The target is a PRD domain-containing protein from Lactobacillus.

Target sequence: MQITNLISGIISIIQFQYKLTLDTNSFNYSRFITHLRILLVRLLRNHPNPNQKLDPSLLSFMKIKYNKAYDTAERIATYLHSKMGWTLDSDDKFYLVLHIFRVTSRQEK

Starting antibody Fv, with the heavy chain (HC) and light chain (LC) each numbered sequentially: VH: QVQLVQSGAEVKKPGSSVKVSCKAFGGNVDKLAVSWVRQAPGQGLEWMGRILLKYGVTNYAQKFQGRVTLIADKSTNTAYMELSSLRSEDTAVYYCAGGDVDISPGTSDIWGQGTMVTVSS VL: DIQMTQSPSSLSASVGDRVTITCRASQGISNNLAWYQQKPEKAPKSLIYAADKLQSGVPSRFSGSGSGTDFTLTISSLQPEDFATYYCQQYDENPLTFGGGTKVEIK

This is the structural model for those sequences.
Amino acid sequence: MQITNLISGIISIIQFQYKLTLDTNSFNYSRFITHLRILLVRLLRNHPNPNQKLDPSLLSFMKIKYNKAYDTAERIATYLHSKMGWTLDSDDKFYLVLHIFRVTSRQEK
Amino acid sequence: QVQLVQSGAEVKKPGSSVKVSCKAFGGNVDKLAVSWVRQAPGQGLEWMGRILLKYGVTNYAQKFQGRVTLIADKSTNTAYMELSSLRSEDTAVYYCAGGDVDISPGTSDIWGQGTMVTVSS
Amino acid sequence: DIQMTQSPSSLSASVGDRVTITCRASQGISNNLAWYQQKPEKAPKSLIYAADKLQSGVPSRFSGSGSGTDFTLTISSLQPEDFATYYCQQYDENPLTFGGGTKVEIK
Repeated sequence: MQITNLISGIISIIQFQYKLTLDTNSFNYSRFITHLRILLVRLLRNHPNPNQKLDPSLLSFMKIKYNKAYDTAERIATYLHSKMGWTLDSDDKFYLVLHIFRVTSRQEK
Repeated sequence: QVQLVQSGAEVKKPGSSVKVSCKAFGGNVDKLAVSWVRQAPGQGLEWMGRILLKYGVTNYAQKFQGRVTLIADKSTNTAYMELSSLRSEDTAVYYCAGGDVDISPGTSDIWGQGTMVTVSS
Repeated sequence: DIQMTQSPSSLSASVGDRVTITCRASQGISNNLAWYQQKPEKAPKSLIYAADKLQSGVPSRFSGSGSGTDFTLTISSLQPEDFATYYCQQYDENPLTFGGGTKVEIK
């Protein structure tokens, strides 16, 4: 229930920021939802990020290359912090930026 | 069907602030984005910003950045627009306008009745 | 900011006339364009979104066309209730911007 509500909020924020409706039947959408559930369950259970630490400068690069996705990820991070007190690390933000970019790429234009 | 009802007309002095409310009724507002649009007498429409009602996410027109604050109160399904440092050129009708982000995420298909704000000495 | 240039700024027409209003964006906006109708002292009313999609309850005499930078609103047979001001609005990027409006008056 709580995870489902958080995912609904994340999707609404993306659609608001991009001014588009995501295709819930697409492969990229299904992958995005799956990865969101993994992320949010890990954060809810306060488990450490299992991935290798990325170079922090990769996030700075993502801001330049995927500016709109980066800005959207920052707003999602603020939402999650406001709602749950969670702080996304750089690896979580990087992953989120990539998925936002993928799920919006074919619909953006 | 969602309906938007705005607070009443206001007369303000230069330098003061105004806060206009926009209450949503009669439907599910979980996906509602509320835009604020003003219209000076005899003039066209000017977009000021938008807010995602349930989640409080905002976008502002740069022209109003620093003077306008959009607020959402999900418990009452009410959006607020506060405009500070008022000048005579801020005299206008202020509209709130809504759209569902799942259906028409960039457009507004429901409009409030408008709120006249007059700024004069 | 994306500028929206509407033309004409006003026009006079008779009931039954075919009316065409144009809107040009200063950069490509794909099909992210809406049309609104506004009567005096009333809130705007949504007519068209996504350049060519009619809003629910809008009469079929209204149609929209175009993509990219050039867009058209057409009223195929003007009715008495259609005398109003019409606005285009882009929603491709922030800030959302309106055209200057086209006032349609009775001849």

Nothing here is measured experimentally; every structure and every effect on binding is a computational prediction.

## Step 1: HC L52I

The HC L52I variant is predicted to associate with the target far less readily than the incumbent, the best design so far, which here is the starting Fv. HC Leu52, in CDR-H2, rests against target Ser12, Ile13 and Phe16, all in a helix. With isoleucine, no reliable binding pose emerges. The two side chains are equal in size, but isoleucine branches next to the backbone, so the site probably depends on shape as well as hydrophobicity.

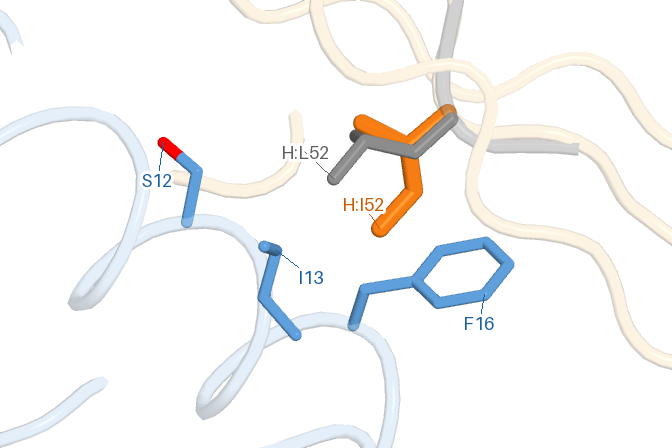
HC L52I overlaid on the earlier design's pose, with the old side chain in gray, the new one in orange, and target Ser12, Ile13 and Phe16 in blue. These views use one predicted model apiece and draw its polar contacts as dashes; a bond that most other predictions lack is treated as absent in the text.

## Step 2: HC N59D

Against the target, the HC N59D variant is predicted to perform far worse than the incumbent. HC Asn59, in CDR-H2, lies against target Phe16 and hydrogen-bonds to target Gln17, whereas the aspartate variant cannot be placed with confidence. Aspartate keeps the shape of asparagine but carries a negative charge and cannot donate a side-chain hydrogen bond. Either difference could account for the loss.

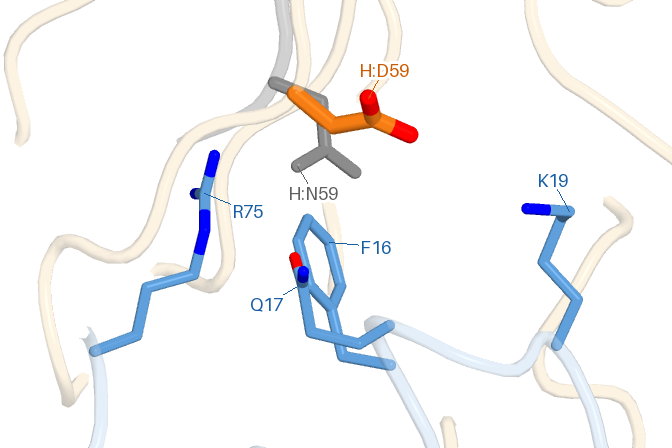
HC N59D with target Phe16, Gln17, Lys19 and Arg75.

## Step 3: HC I51L

Introducing HC I51L is expected to lower binding sharply. HC Ile51, in CDR-H2, only grazes target Phe16, yet the leucine variant has no dependable pose. So slight a contact does not explain the result. The isoleucine may instead support the conformation of the loop.

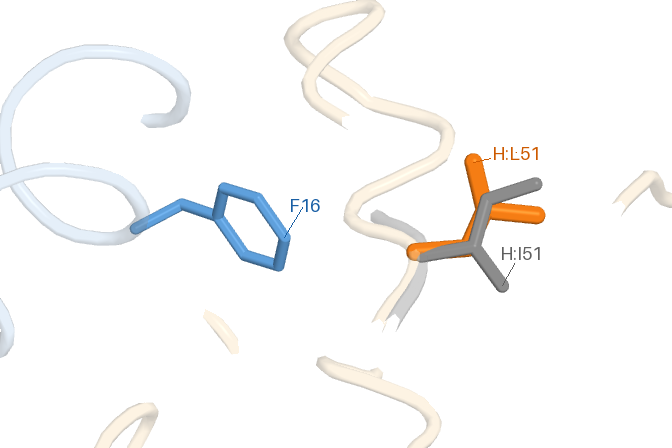
HC I51L overlaid on the earlier design's pose, with target Phe16.

## Step 4: HC R50A

HC R50A is a predicted gain for binding. HC Arg50, in CDR-H2, lies against target Phe16 and hydrogen-bonds to its backbone, but also brings a positive charge close to target Lys19. Alanine keeps the Phe16 contact and gives up both the hydrogen bond and the charge. Relief of repulsion, perhaps along with reduced crowding, appears to outweigh the lost bond. The variant becomes the incumbent.

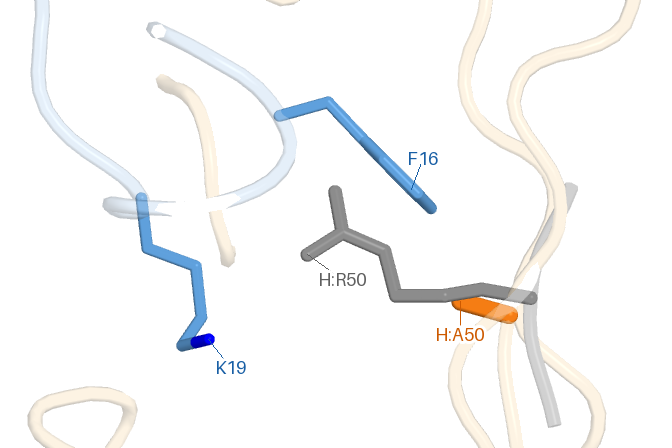
HC R50A with target Phe16 and Lys19.

## Step 5: HC A33D and LC N94Q

With HC A33D and LC N94Q together, predicted binding goes down. HC Ala33, in CDR-H1, touches target Phe16; aspartate keeps that contact and adds a salt bridge to target Lys19. In CDR-L3, LC Asn94 hydrogen-bonds to the same lysine, while the longer glutamine leans on it and bonds to the backbone of target Gln17 instead. LC Leu96 also loses its contact with the lysine.

The salt bridge may not repay the cost of placing a charge beside an aromatic ring and rearranging the LC contacts. The effects of the two mutations cannot be separated, and neither is kept.

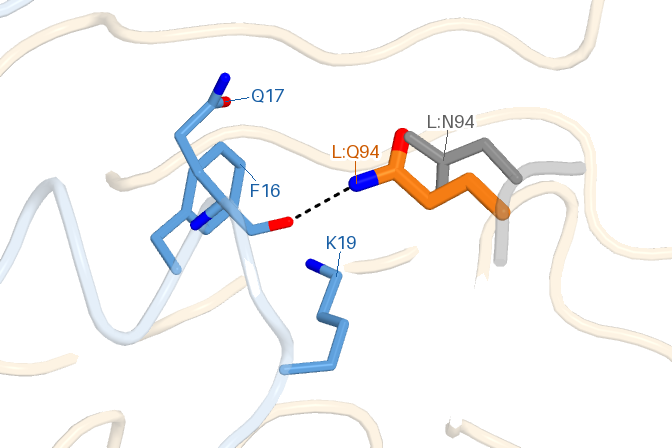
LC N94Q with target Phe16, Gln17 and Lys19.

## Step 6: HC P105V

HC P105V seems to diminish modelled affinity. HC Pro105, in CDR-H3, sits against the target loop residues Lys19, Leu20 and Thr21. Valine meets the same residues, so the contacts do not account for the decline. Proline restricts the backbone and may hold CDR-H3 in a shape suited to binding.

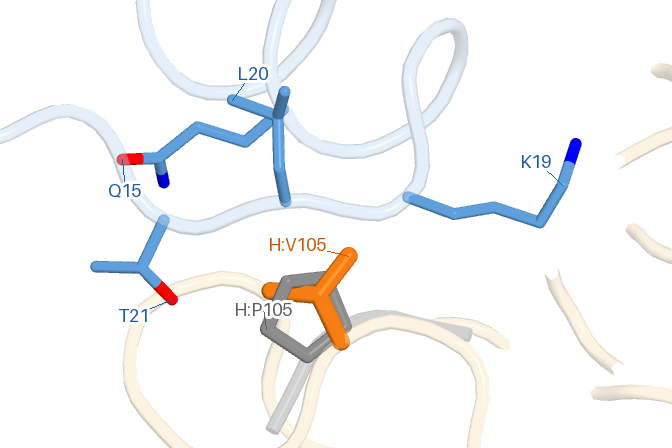
HC P105V with target Gln15, Lys19, Leu20 and Thr21.

## Step 7: HC T58K and LC L96M

The variant carrying HC T58K and LC L96M is predicted to associate with the target more readily than the incumbent. HC residue 58, in CDR-H2, hydrogen-bonds through its backbone to target Arg75 both before and after the mutation. LC residue 96, in CDR-L3, likewise rests on target Lys19 as either leucine or methionine. The unchanged contacts leave the gain unexplained, and this step alone cannot assign it to either mutation. Both are carried forward with HC R50A in the new incumbent.

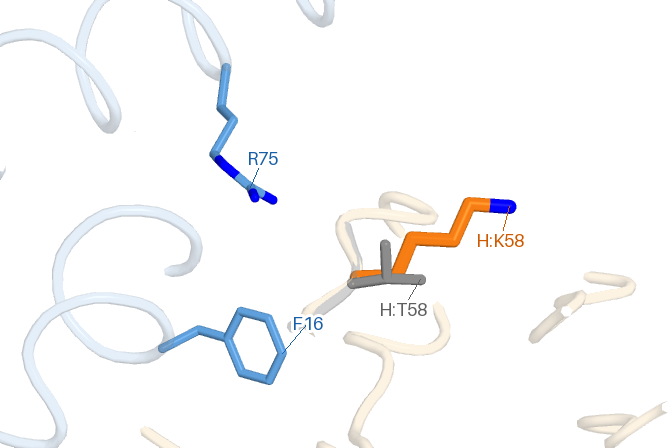
HC T58K with target Phe16 and Arg75.

## Step 8: LC Y91Q

The LC Y91Q variant is computed to perform worse against the target than the incumbent. LC Tyr91, in CDR-L3, packs against target Lys19, which glutamine scarcely reaches. An aromatic ring offers a broad surface to the long lysine side chain, and a slender, flexible amide probably cannot replace it.

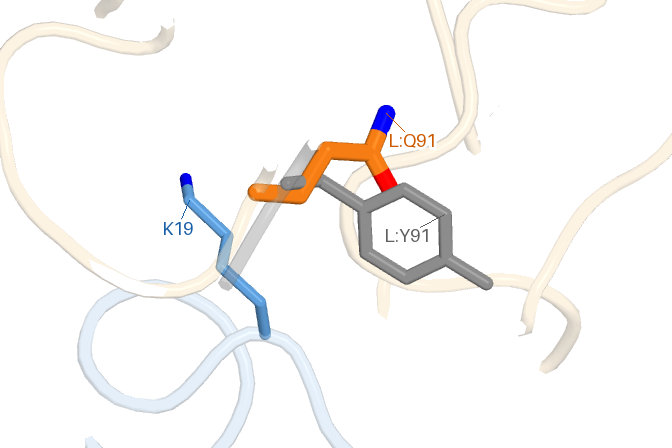
LC Y91Q with target Lys19.

## Step 9: HC V57M

Introducing HC V57M is predicted to lower binding greatly. HC Val57, in CDR-H2, fits against target Ile13, Phe16 and Arg75. The variant adopts a different pose, in which the methionine meets target Leu58, Phe61 and Lys65. The longer side chain may not fit where valine sits, and its new hydrophobic contacts reflect a displaced Fv.

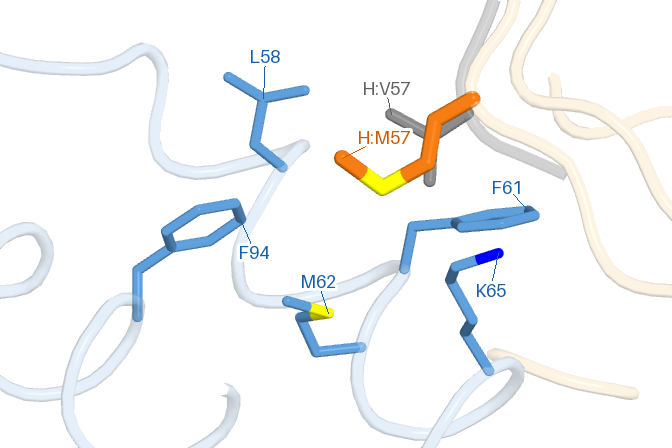
HC V57M with the earlier binder overlaid on the variant's pose, showing target Leu58, Phe61, Met62, Lys65 and Phe94.

## Step 10: LC M96L

The reversion LC M96L is essentially neutral for predicted binding. Leucine rests on target Lys19 as methionine does, so either hydrophobic side chain appears adequate. Because this variant retains HC T58K and roughly matches the incumbent, the gain in step 7 probably comes mainly from that mutation. The incumbent is unchanged and keeps LC Met96.

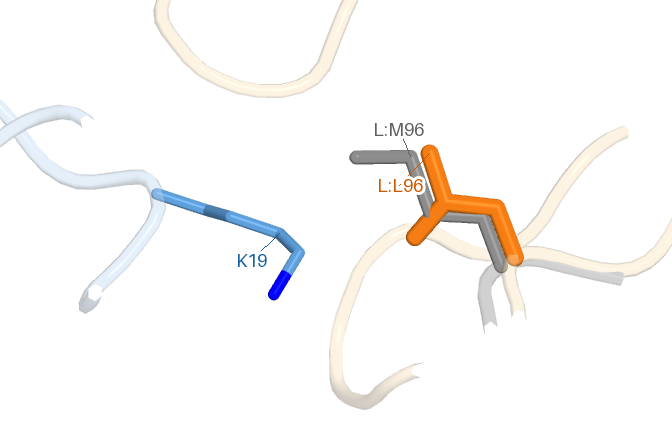
LC M96L with target Lys19.

## Step 11: HC N59G

With HC N59G, computed binding goes down. In the incumbent, HC Asn59 hydrogen-bonds to target Gln17 and Arg75. Glycine has no side chain to make these bonds, and the Fv takes another pose, where the glycine only brushes target Phe61 and Lys65. Together with step 2, this suggests that the neutral amide helps to position CDR-H2 on the target.

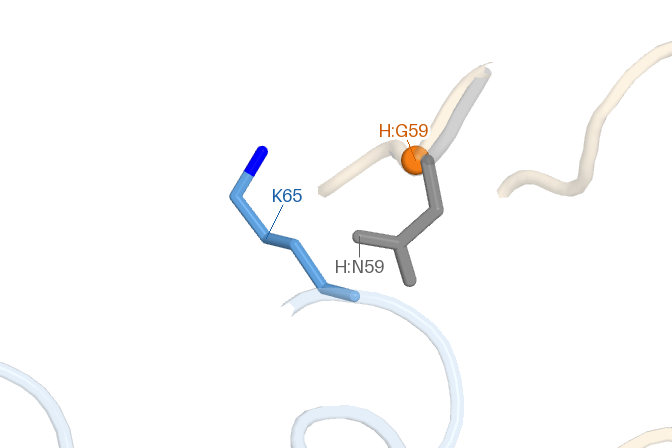
HC N59G with the earlier binder overlaid on the variant's pose, showing target Lys65.

## Step 12: HC Y55V

HC Y55V seems to leave predicted affinity about intact. HC Tyr55, in CDR-H2, covers target Gly9, Ser12 and Tyr79. Valine keeps the Tyr79 contact and exchanges the others for target Ile13. This new hydrophobic contact may compensate for the missing ring. With no clear gain, the incumbent retains tyrosine.

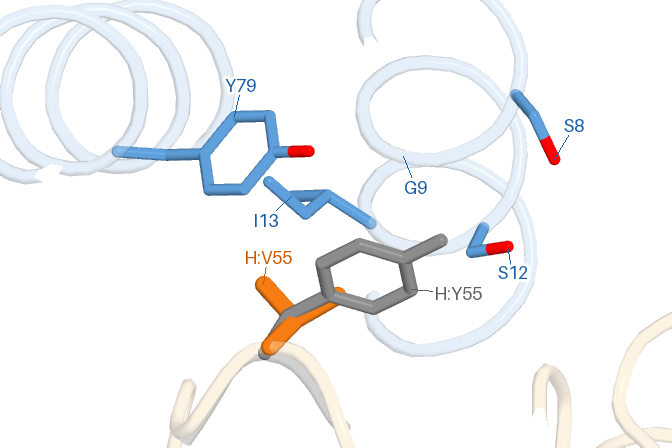
HC Y55V with target Ser8, Gly9, Ser12, Ile13 and Tyr79.

## Step 13: HC K31R and HC A50F

The variant with HC K31R and HC A50F is expected to associate far less readily than the incumbent. HC Lys31, in CDR-H1, hydrogen-bonds to target Ser8 and Ser12, and HC Ala50 touches target Phe16. The double mutant yields no trustworthy pose. A phenyl ring at HC position 50 may crowd target Phe16, consistent with the earlier benefit of a small residue there. The broader arginine head at HC position 31 could also disturb the bonds to the serines, so the cause remains open.

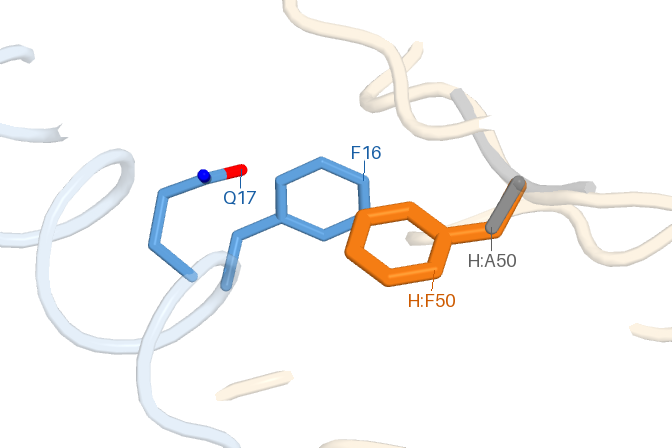
HC A50F overlaid on the earlier design's pose, with target Phe16 and Gln17.

## Step 14: HC Y55W and HC V57Y

Against the target, the variant combining HC Y55W and HC V57Y is predicted to perform far worse than the incumbent. HC Tyr55 lies on target Gly9, Ser12 and Tyr79, and HC Val57 on target Ile13, Phe16 and Arg75. With both enlarged, the Fv has no well-defined placement. The added bulk may keep CDR-H2 from settling against the helical surface, although the share of each mutation is unknown.

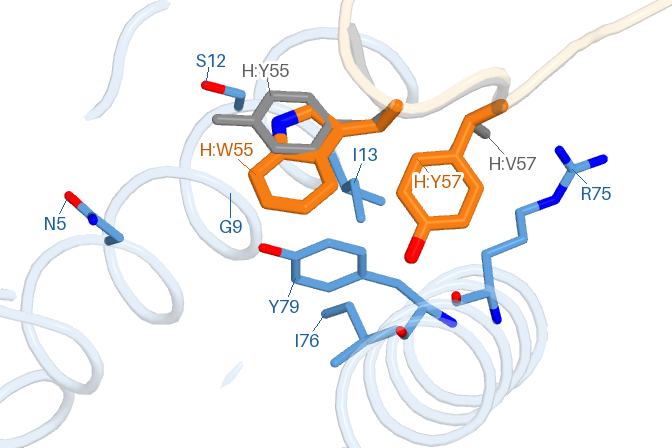
HC Y55W and HC V57Y overlaid on the earlier design's pose, with target Asn5, Gly9, Ser12, Ile13, Arg75, Ile76 and Tyr79.

## Step 15: HC V57F

Introducing HC V57F is computed to lower binding steeply. Phenylalanine contacts target Ile13, Phe16 and Arg75 just as valine does, so the identity of its neighbours does not explain the loss. However, methionine, tyrosine and phenylalanine are all larger than valine, and each accompanies a large decline. The likeliest inference is that this site accommodates only a compact side chain.

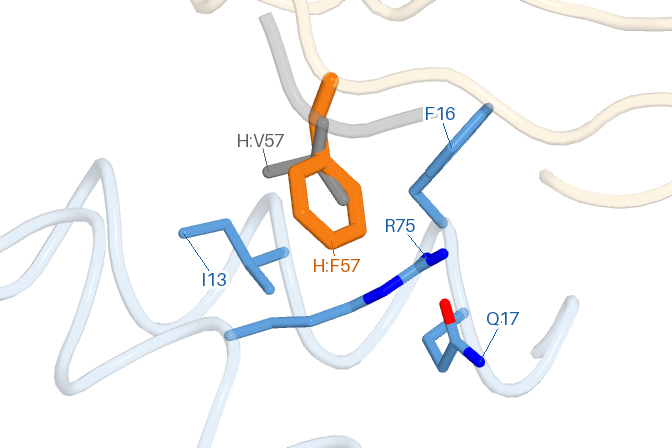
HC V57F with target Ile13, Phe16, Gln17 and Arg75.

## Step 16: HC A50E and LC M96L

HC A50E with LC M96L is a large predicted loss for binding. In the incumbent, HC Ala50 touches target Phe16 and LC Met96 touches target Lys19. The variant docks differently, with HC Glu50 forming a salt bridge to target Arg31 and LC Leu96 resting on target Phe27.

Since LC M96L alone makes little difference in step 10, the glutamate is the probable cause. Removing a positive charge near target Lys19 does not mean that a negative one is welcome: a long, charged side chain of either sign seems poorly suited to the space beside target Phe16. Neither mutation is kept.

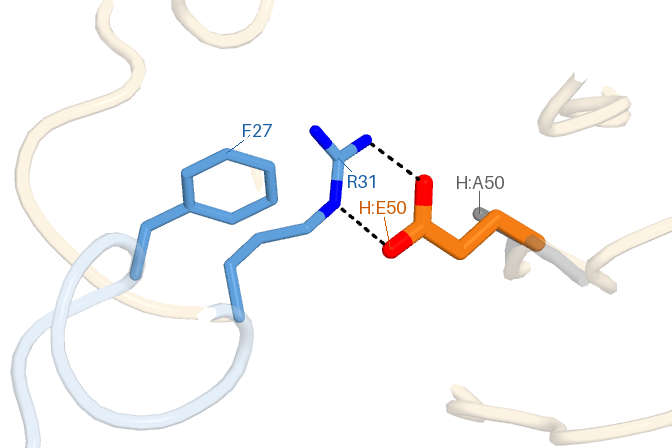
HC A50E with the earlier binder overlaid on the variant's pose, showing target Phe27 and Arg31.

## Final design

The best design is the incumbent from step 7, carrying HC R50A, HC T58K and LC L96M. It is predicted to bind far better than the starting Fv, and its interface is modelled with confidence.

Final sequence: VH: QVQLVQSGAEVKKPGSSVKVSCKAFGGNVDKLAVSWVRQAPGQGLEWMGAILLKYGVKNYAQKFQGRVTLIADKSTNTAYMELSSLRSEDTAVYYCAGGDVDISPGTSDIWGQGTMVTVSS VL: DIQMTQSPSSLSASVGDRVTITCRASQGISNNLAWYQQKPEKAPKSLIYAADKLQSGVPSRFSGSGSGTDFTLTISSLQPEDFATYYCQQYDENPMTFGGGTKVEIK

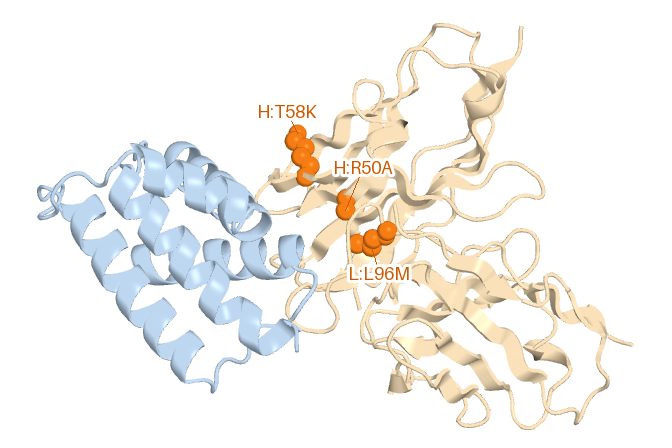
The final complex, with the target in pale blue, the binder in pale orange and the side chains that differ from the start as orange spheres.

## What the predictions favor

The modelled interface centres on target Phe16 and Lys19. Around Phe16 and the adjoining helical surface, the predictions favor closely fitted nonpolar side chains: a small alanine at HC position 50, leucine at HC 52 and a compact valine at HC 57. They also favor the neutral amide of HC Asn59, which bonds to target Gln17 and Arg75. HC Ile51 and probably HC Lys58 are preferred for reasons the contacts do not reveal. HC position 55 is more permissive and accepts tyrosine or valine.

Around target Lys19, the predictions favor the aromatic ring of LC Tyr91, the rigid HC Pro105, and either methionine or leucine at LC position 96. HC Ala33 and LC Asn94 are preferred as a pair over aspartate and glutamine. HC Lys31 adds hydrogen bonds to target Ser8 and Ser12, and HC Asp102 and the backbone of HC Val101 bond to target Gln15, although no step isolates their contributions.

The predictions argue against added bulk at HC position 57, charged and probably bulky residues at HC position 50, and even swaps between leucine and isoleucine at HC positions 51 and 52. A new salt bridge is no assurance of improvement here, since both variants that gain one also lose existing contacts and are predicted to bind less well.